# A nanobody on the helices and loops of a VapC toxin

The surface covered by this nanobody was a patch of helices and connecting loops, where aliphatic and aromatic side chains lay among polar and charged ones. It belonged to a bacterial VapC family toxin from a type II toxin-antitoxin system. All structures and binding changes described here were computed, and none was observed experimentally.

Target sequence: MIGLDTNVLVRYLVQDDPKQSQLASQLMSGFTSADPGYLSLIVLVETIWVLRRSYKLDPRDISRAILKLSSAEEILVESPEMVRRAARESAGGADFADALIVLSGRDSGCEYTATFDQRAAELDGMELLR

Starting nanobody: QVQLVESGGALVQPGGSLRLSCAASGFTVSDYNSRWYRQAPGKEREWVAGMGELVLYLSYEDSVKGRFTISRDDARNTVYLQMNSLKPEDTAVYYCNVGNSGQYWGQGTQVTVSS

Computed backbone of the complex, before any changes:
Amino acid sequence: MIGLDTNVLVRYLVQDDPKQSQLASQLMSGFTSADPGYLSLIVLVETIWVLRRSYKLDPRDISRAILKLSSAEEILVESPEMVRRAARESAGGADFADALIVLSGRDSGCEYTATFDQRAAELDGMELLR
Amino acid sequence: QVQLVESGGALVQPGGSLRLSCAASGFTVSDYNSRWYRQAPGKEREWVAGMGELVLYLSYEDSVKGRFTISRDDARNTVYLQMNSLKPEDTAVYYCNVGNSGQYWGQGTQVTVSS
């Protein structure tokens, strides 16, 4: 089982480097359900940030891609149900990392997650700290 | 049976425009990453443009940015390259390449820009 770093996943998704995107595509095509590629939460968060900031992609398109990746039999994501829930929240306008923070805190028994960010506090399970 | 067929190559004057087509049969182009390459006489094949499948991101080689546009028509199962403001250095055989590992190639179509 081979893990994917952020730059490999980004090259595969956006196809903007003729050599590295080809190498990333060849690696991806070799994964199977018996021997999948692995995506950690850290790589997913960083990838989404890069796609939004450097590539100016629409969060709904990014969330759709994450849902397809997390559902593929040849790809294993860390905490796949949490990732899918966070992607659906992000498609609805929430920040993906904030949604993961809330969901991860709940899985560990947190009553809520404290934040200074007014937009993040709109998520169920986050509370604005005064 | 899998096939890619390019068309639309022609002789044009500098500053002119062409639209290249890459029609696929035997598979669905929207399931795969797509690319255009070109090869000038005596030179190696070079990448021109790319289109991601999972995220519809369009990328271009620096010398064609702002002049060329890659696109796709899913109903026609066809990838396009719109080429504007053509220059003599754009003269080449243009190849369509489709597949996540780039396994499908067309035969090429000749574009000649002559002053």

Residues are numbered sequentially along each chain, without an antibody numbering scheme. Substitutions always refer to the binder, and each mutant was built from and compared with the current lead, initially the starting nanobody.

## The CDR2 and CDR3 contacts

The first mutant was V55I/S101G. Binder V55 had rested against target L13 and L57, while S101 touched Q26 and donated or accepted a backbone hydrogen bond at Q22. The pair seemed to help predicted binding and became the current lead. Isoleucine also reached target I62 and A65, glycine merely grazed its helix, and binder R35 gained a hydrogen bond to S25. Neither substitution could be credited separately.

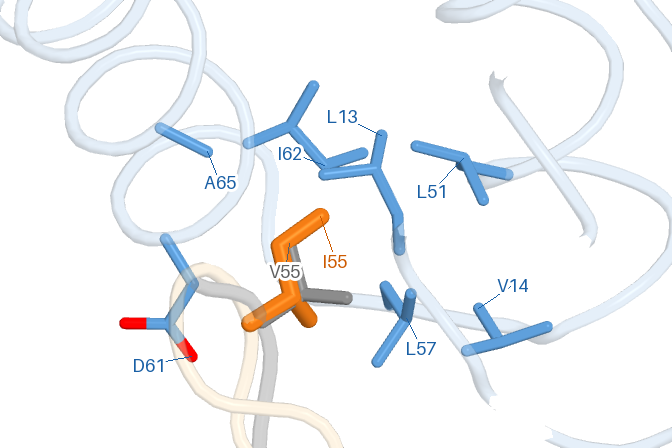
V55I beside target L13, L57, I62 and A65, with the old side chain gray, the new one orange and target residues blue. The close-ups each come from a single predicted structure, whose polar contacts are dashed; the description keeps to bonds found in a majority of the models.

G101T replaced the glycine that skimmed target Q22, S25, Q26 and S29. It lowered predicted affinity. Threonine met S29, but binder R35 lost its bond to S25 and N100 lost hold of Y12, suggesting that the branched side chain displaced its neighbors.

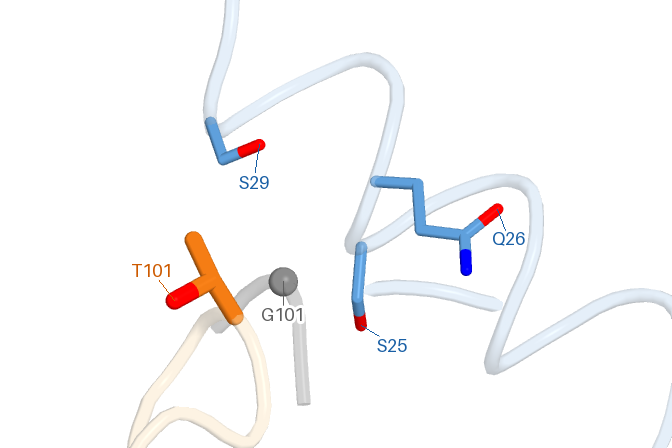
G101T beside target S25, Q26 and S29.

G52R/G101S changed that glycine and another, which lay lightly against target L13 and Q15. The modelled complex appeared far less stable than the current lead and had no reliable arrangement. Since the starting design had accommodated S101, the bulky arginine was the likelier cause.

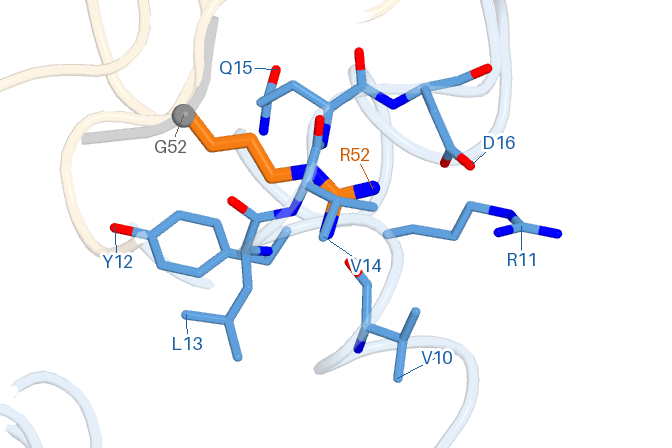
G52R, laid onto the earlier design's pose, near target L13, V14 and Q15.

I55T put a hydroxyl where isoleucine had touched target L13, L57, I62 and A65. Predicted binding was essentially unchanged, and the lead kept isoleucine. Threonine retained L13 and L57 and bonded to the L13 backbone, while binder N33 bonded to S25. These polar gains may have offset the smaller nonpolar contact.

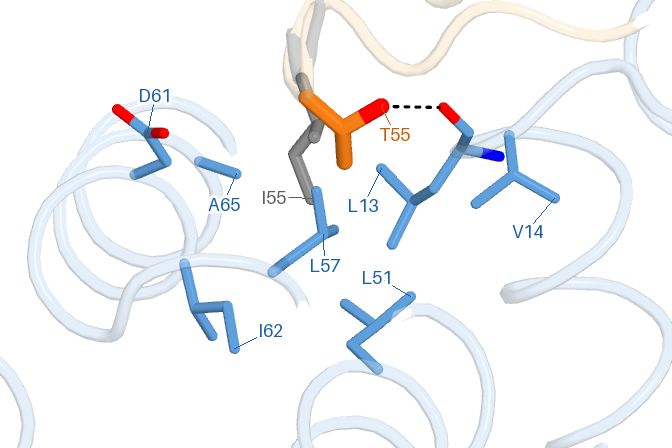
I55T beside target L13, L57, I62 and A65.

G52L/L54I altered the glycine near target L13 and Q15 and the leucine lying against L13, K68 and L69. The pair seemed to hurt predicted binding severely, and the binder could not be placed with confidence. Crowding at 52 or branching close to the backbone at 54 could have been responsible.

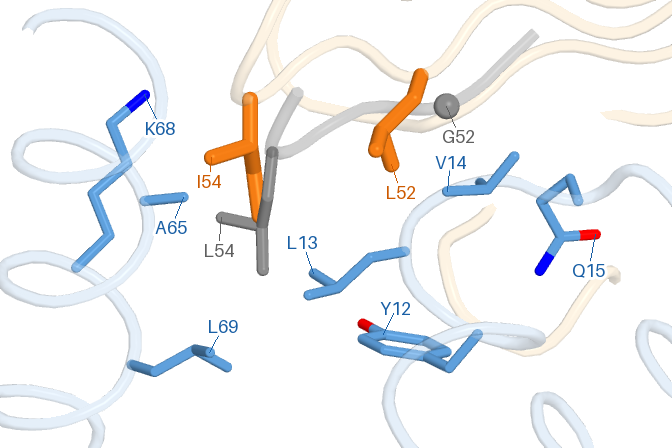
G52L/L54I near target L13, Q15, K68 and L69.

## Polar partners and the nonpolar patch

In R35E/I55V, the binder gave up an arginine bonded to target Q15 and S25 and shortened its isoleucine on the L13 patch. Predicted affinity fell sharply, leaving no dependable model of the complex. Valine had been tolerated at the start, so suspicion fell on glutamate, which reversed the charge and could not donate arginine's hydrogen bonds.

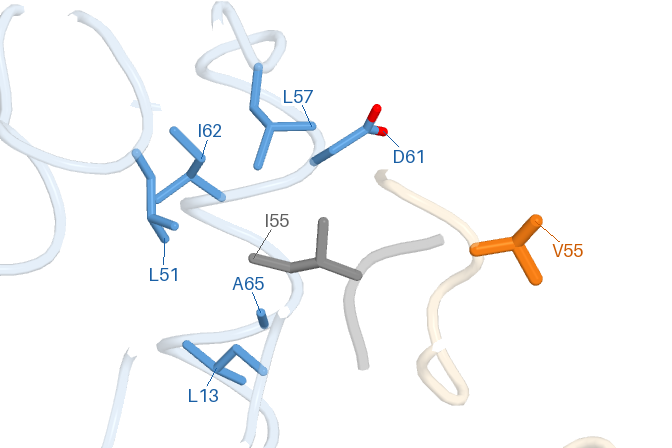
I55V, laid onto the earlier design's pose, near target L13, L57, I62 and A65.

N100H/G101R enlarged two CDR3 residues: the asparagine bonded to target Y12 and S25, and the adjacent, lightly engaged glycine. The computed complex appeared less stable than the lead. Histidine made backbone bonds to S25 and Q26, arginine touched Q26, and both reached S29. These additions apparently did not repay the loss of Y12 and of binder I55's contact with I62.

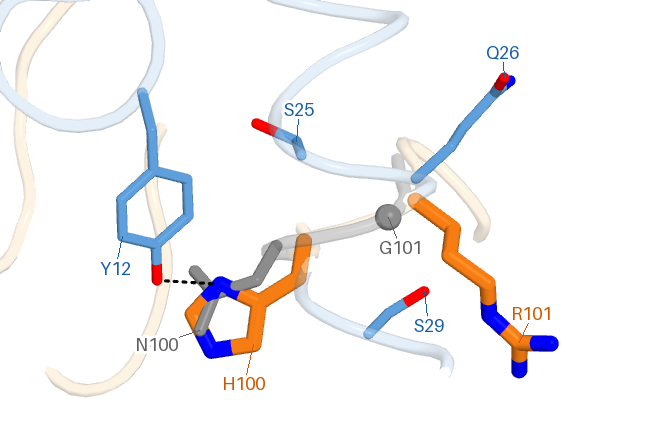
N100H/G101R beside target Y12, S25, Q26 and S29.

L54F placed a ring where leucine had met target L13, K68 and L69. Predicted binding stayed about the same, and leucine remained. Phenylalanine added A65, and binder N33, E53 and L56 gained contacts, but R35 lost both hydrogen bonds and I55 left target L57. The gains and losses seemed to cancel.

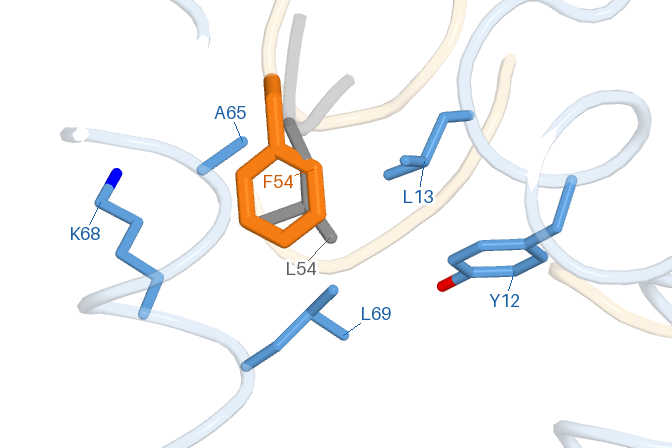
L54F beside target L13, A65, K68 and L69.

## The target loop around Q15

G52Y/S59N changed the glycine near target L13 and Q15 and a serine that touched D16 and bonded to the Q15 backbone. The pair seemed to hurt predicted binding greatly, with no trustworthy placement emerging. Tyrosine plausibly lacked room, although asparagine could also have contributed.

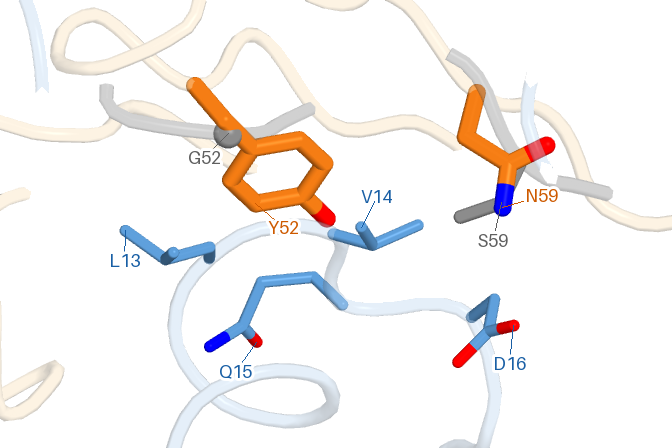
G52Y/S59N near target L13, V14, Q15 and D16.

G52A/I55T added a methyl at the same glycine and again replaced the isoleucine on the L13 patch. Predicted affinity rose greatly, and this mutant became the lead. Alanine nestled against target V14 and Q15, while threonine bonded to the L13 backbone. Binder G101 gained a backbone bond to Q22, although R35 lost S25 and N100 loosened against Y12. Because I55T alone had been neutral, the gain pointed to alanine, possibly helped by threonine. A methyl apparently filled a space too small for the larger residues.

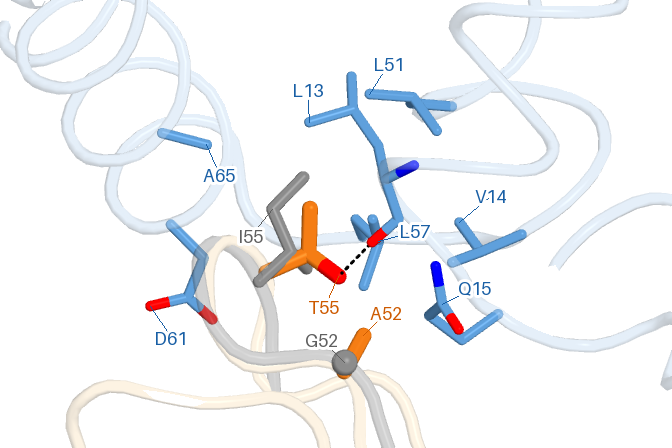
G52A/I55T beside target L13, V14, Q15 and L57.

S59Q lengthened the serine that engaged target D16 and the Q15 backbone. The modelled complex appeared much less stable than the lead. Glutamine still touched D16 but lost the hydrogen bond, probably because its polar group extended too far.

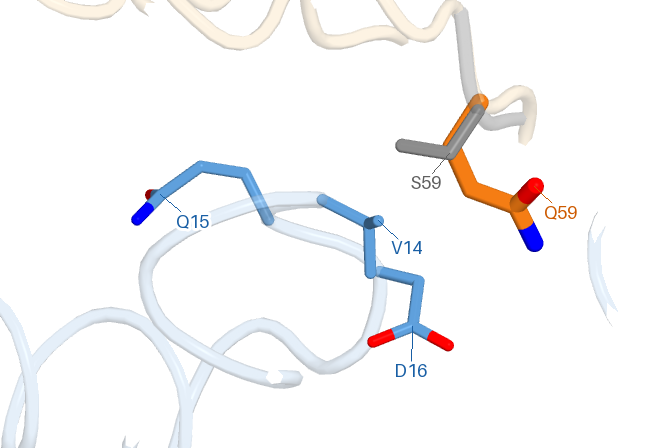
S59Q beside target V14, Q15 and D16.

## CDR2 between target Y55 and K68

E53Y/T55V removed the binder's salt bridge to target K68 and the hydroxyl bonded to the L13 backbone. Predicted binding was impaired. Tyrosine only brushed Y12, valine touched L13, V14 and L57, and binder L54 gained A65. Nonpolar contact apparently failed to replace the two polar interactions, whose separate costs remained unknown.

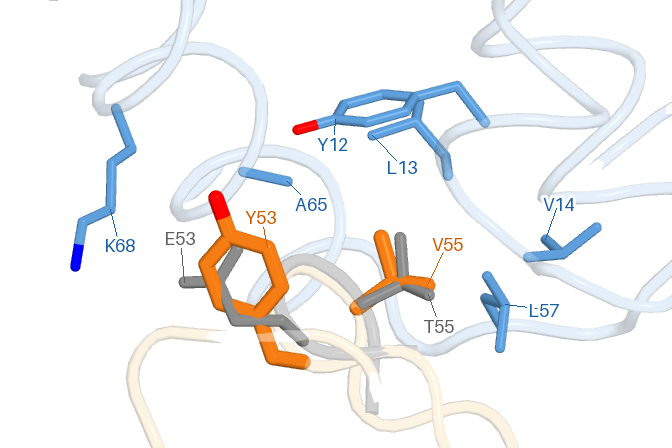
E53Y/T55V near target Y12, L13, L57 and K68.

Y57R replaced a binder ring lying against target V14 and Y55. It seemed to hurt predicted binding badly. Arginine kept both partners and added a bond to the Y55 backbone, so the contacts alone did not explain the loss. Burying a charge beside nonpolar groups may have been costly.

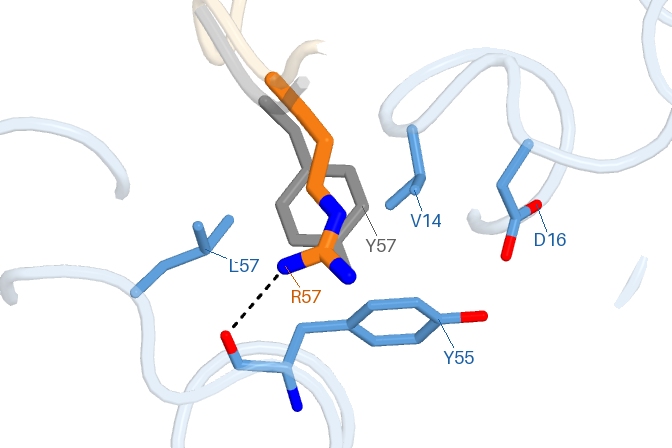
Y57R beside target V14 and Y55.

Y57L exchanged the same ring, against target V14 and Y55, for an aliphatic side chain. It raised predicted affinity and gave a new lead. The binder shifted, setting its leucine against target L13, L57, D61 and A65. Binder W47 left P18 for V14 and the Q15 backbone, N33 bonded to S25, and A52 left V14 and Q15. The compact leucine probably allowed a better fit across the whole interface.

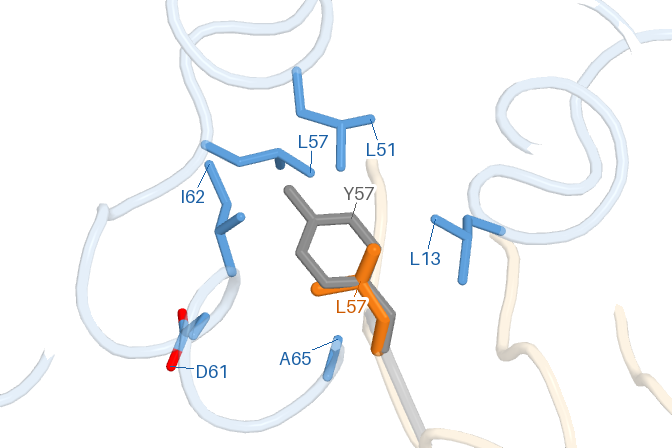
Y57L, with the old binder laid onto the new pose, beside target L13, L57, D61 and A65.

L54I/T55V came next. In the shifted arrangement, binder L54 touched target Y12, L69 and A72 and bonded to Y12 through its backbone, while T55 touched L13, A65 and L69. The computed complex appeared far less stable than the lead and had no well-defined geometry. Both mutants containing I54 had now fared this way, hinting at an unsuitable shape, though neither isolated it.

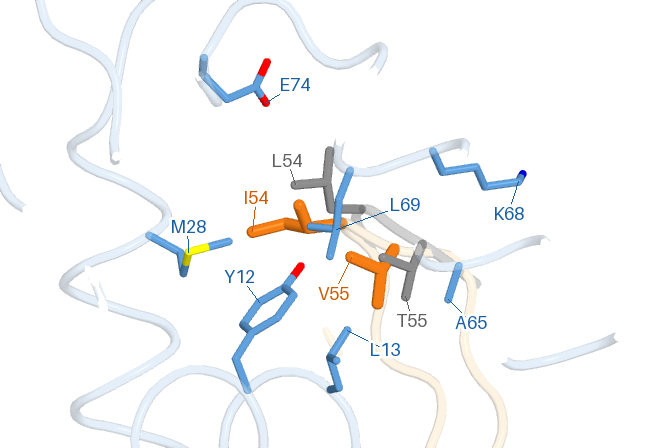
L54I/T55V, laid onto the earlier design's pose, near target Y12, L13, A65 and L69.

L57Y/L58Y restored tyrosine where binder L57 sat on the L13 patch and replaced L58, which scarcely reached target L57. Predicted binding was greatly impaired. The binder shifted, Y57 returned to target V14 and Y55, and Y58 found no lasting partner. Binder W47 and A52 resumed their former contacts, suggesting that the benefit of Y57L was undone, perhaps with a further cost from Y58.

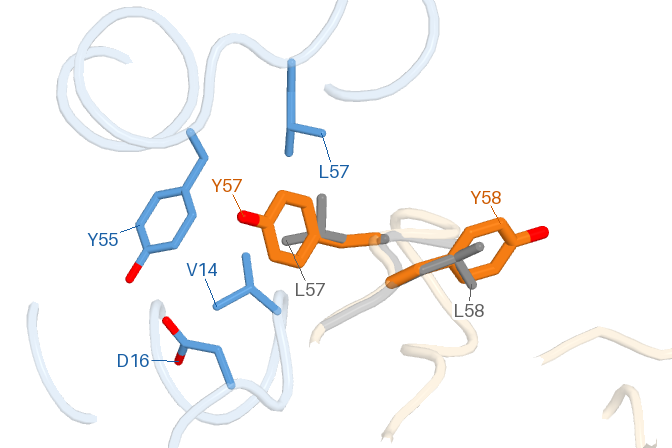
L57Y/L58Y, with the old binder laid onto the new pose, near target V14, Y55 and L57.

## CDR1 and the far end of CDR2

N33T shortened a binder asparagine that touched target Y12 and Q15 and hydrogen-bonded to Y12 and S25. It seemed to hurt predicted binding. Threonine retained only Q15, probably lacking the amide's reach, and new contacts from binder Y37, E53 and S59 did not compensate.

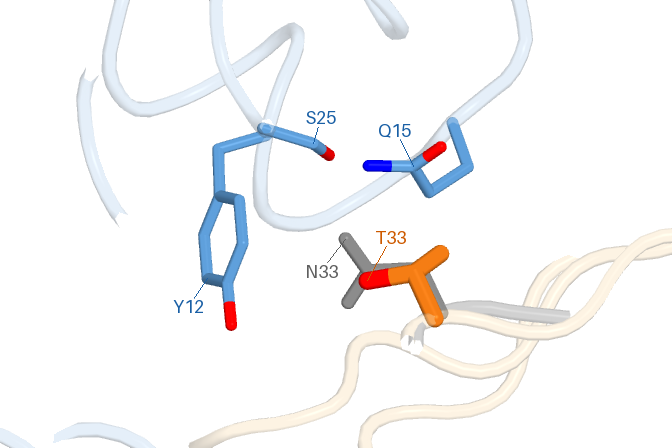
N33T beside target Y12, Q15 and S25.

L58R/S59F replaced the leucine grazing target L57 and the serine now resting against V14. Predicted affinity dropped steeply. Arginine made no steady contact, while phenylalanine spread over target V14, D16 and Y55. The binder shifted, and W47 and A52 reverted to their earlier partners. The ring may have pried the binder out of position, though its effect was not isolated.

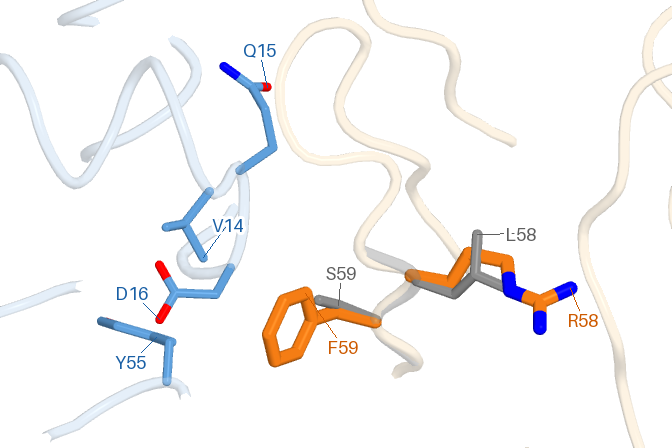
L58R/S59F, with the old binder laid onto the new pose, near target V14, D16 and Y55.

## The assembled interface

The best design overall carried G52A/V55T/Y57L/S101G. It was predicted to bind far better than the starting nanobody, with a confidently modelled interface.

Final nanobody: QVQLVESGGALVQPGGSLRLSCAASGFTVSDYNSRWYRQAPGKEREWVAGMAELTLLLSYEDSVKGRFTISRDDARNTVYLQMNSLKPEDTAVYYCNVGNGGQYWGQGTQVTVSS

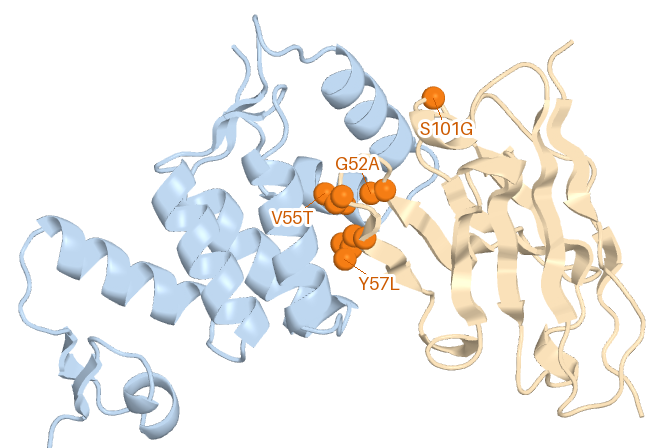
The final complex, with the target pale blue, the binder pale orange and side chains that differ from the start as orange spheres.

The predictions favored compact CDR2 side chains around target Y12 and L13. Binder position 52 suited alanine against those two residues. Position 54 suited leucine against Y12, L69 and A72, with phenylalanine tolerated in the earlier arrangement. Threonine at 55 met L13, A65 and L69, and leucine at 57 covered target L13, L57, D61 and A65.

Around this core, the favored design used polar side chains with enough reach: binder N33 to target Y12 and S25, and R35 to Q15. Framework W47 lay along target V14 to D16, framework K65 bonded to the Y55 backbone, and N100 rested against S25. Binder positions 59 and 101 did best as serine and glycine.

The predictions argued against arginine or a return to tyrosine at 57, threonine at 33 or 101, and glutamine at 59. Less certainly, because they came in pairs, they disfavored bulk at 52, isoleucine at 54, glutamate at 35 and phenylalanine at 59. Extra contacts made by a larger side chain were no assurance of better predicted binding, especially when its neighbors lost theirs.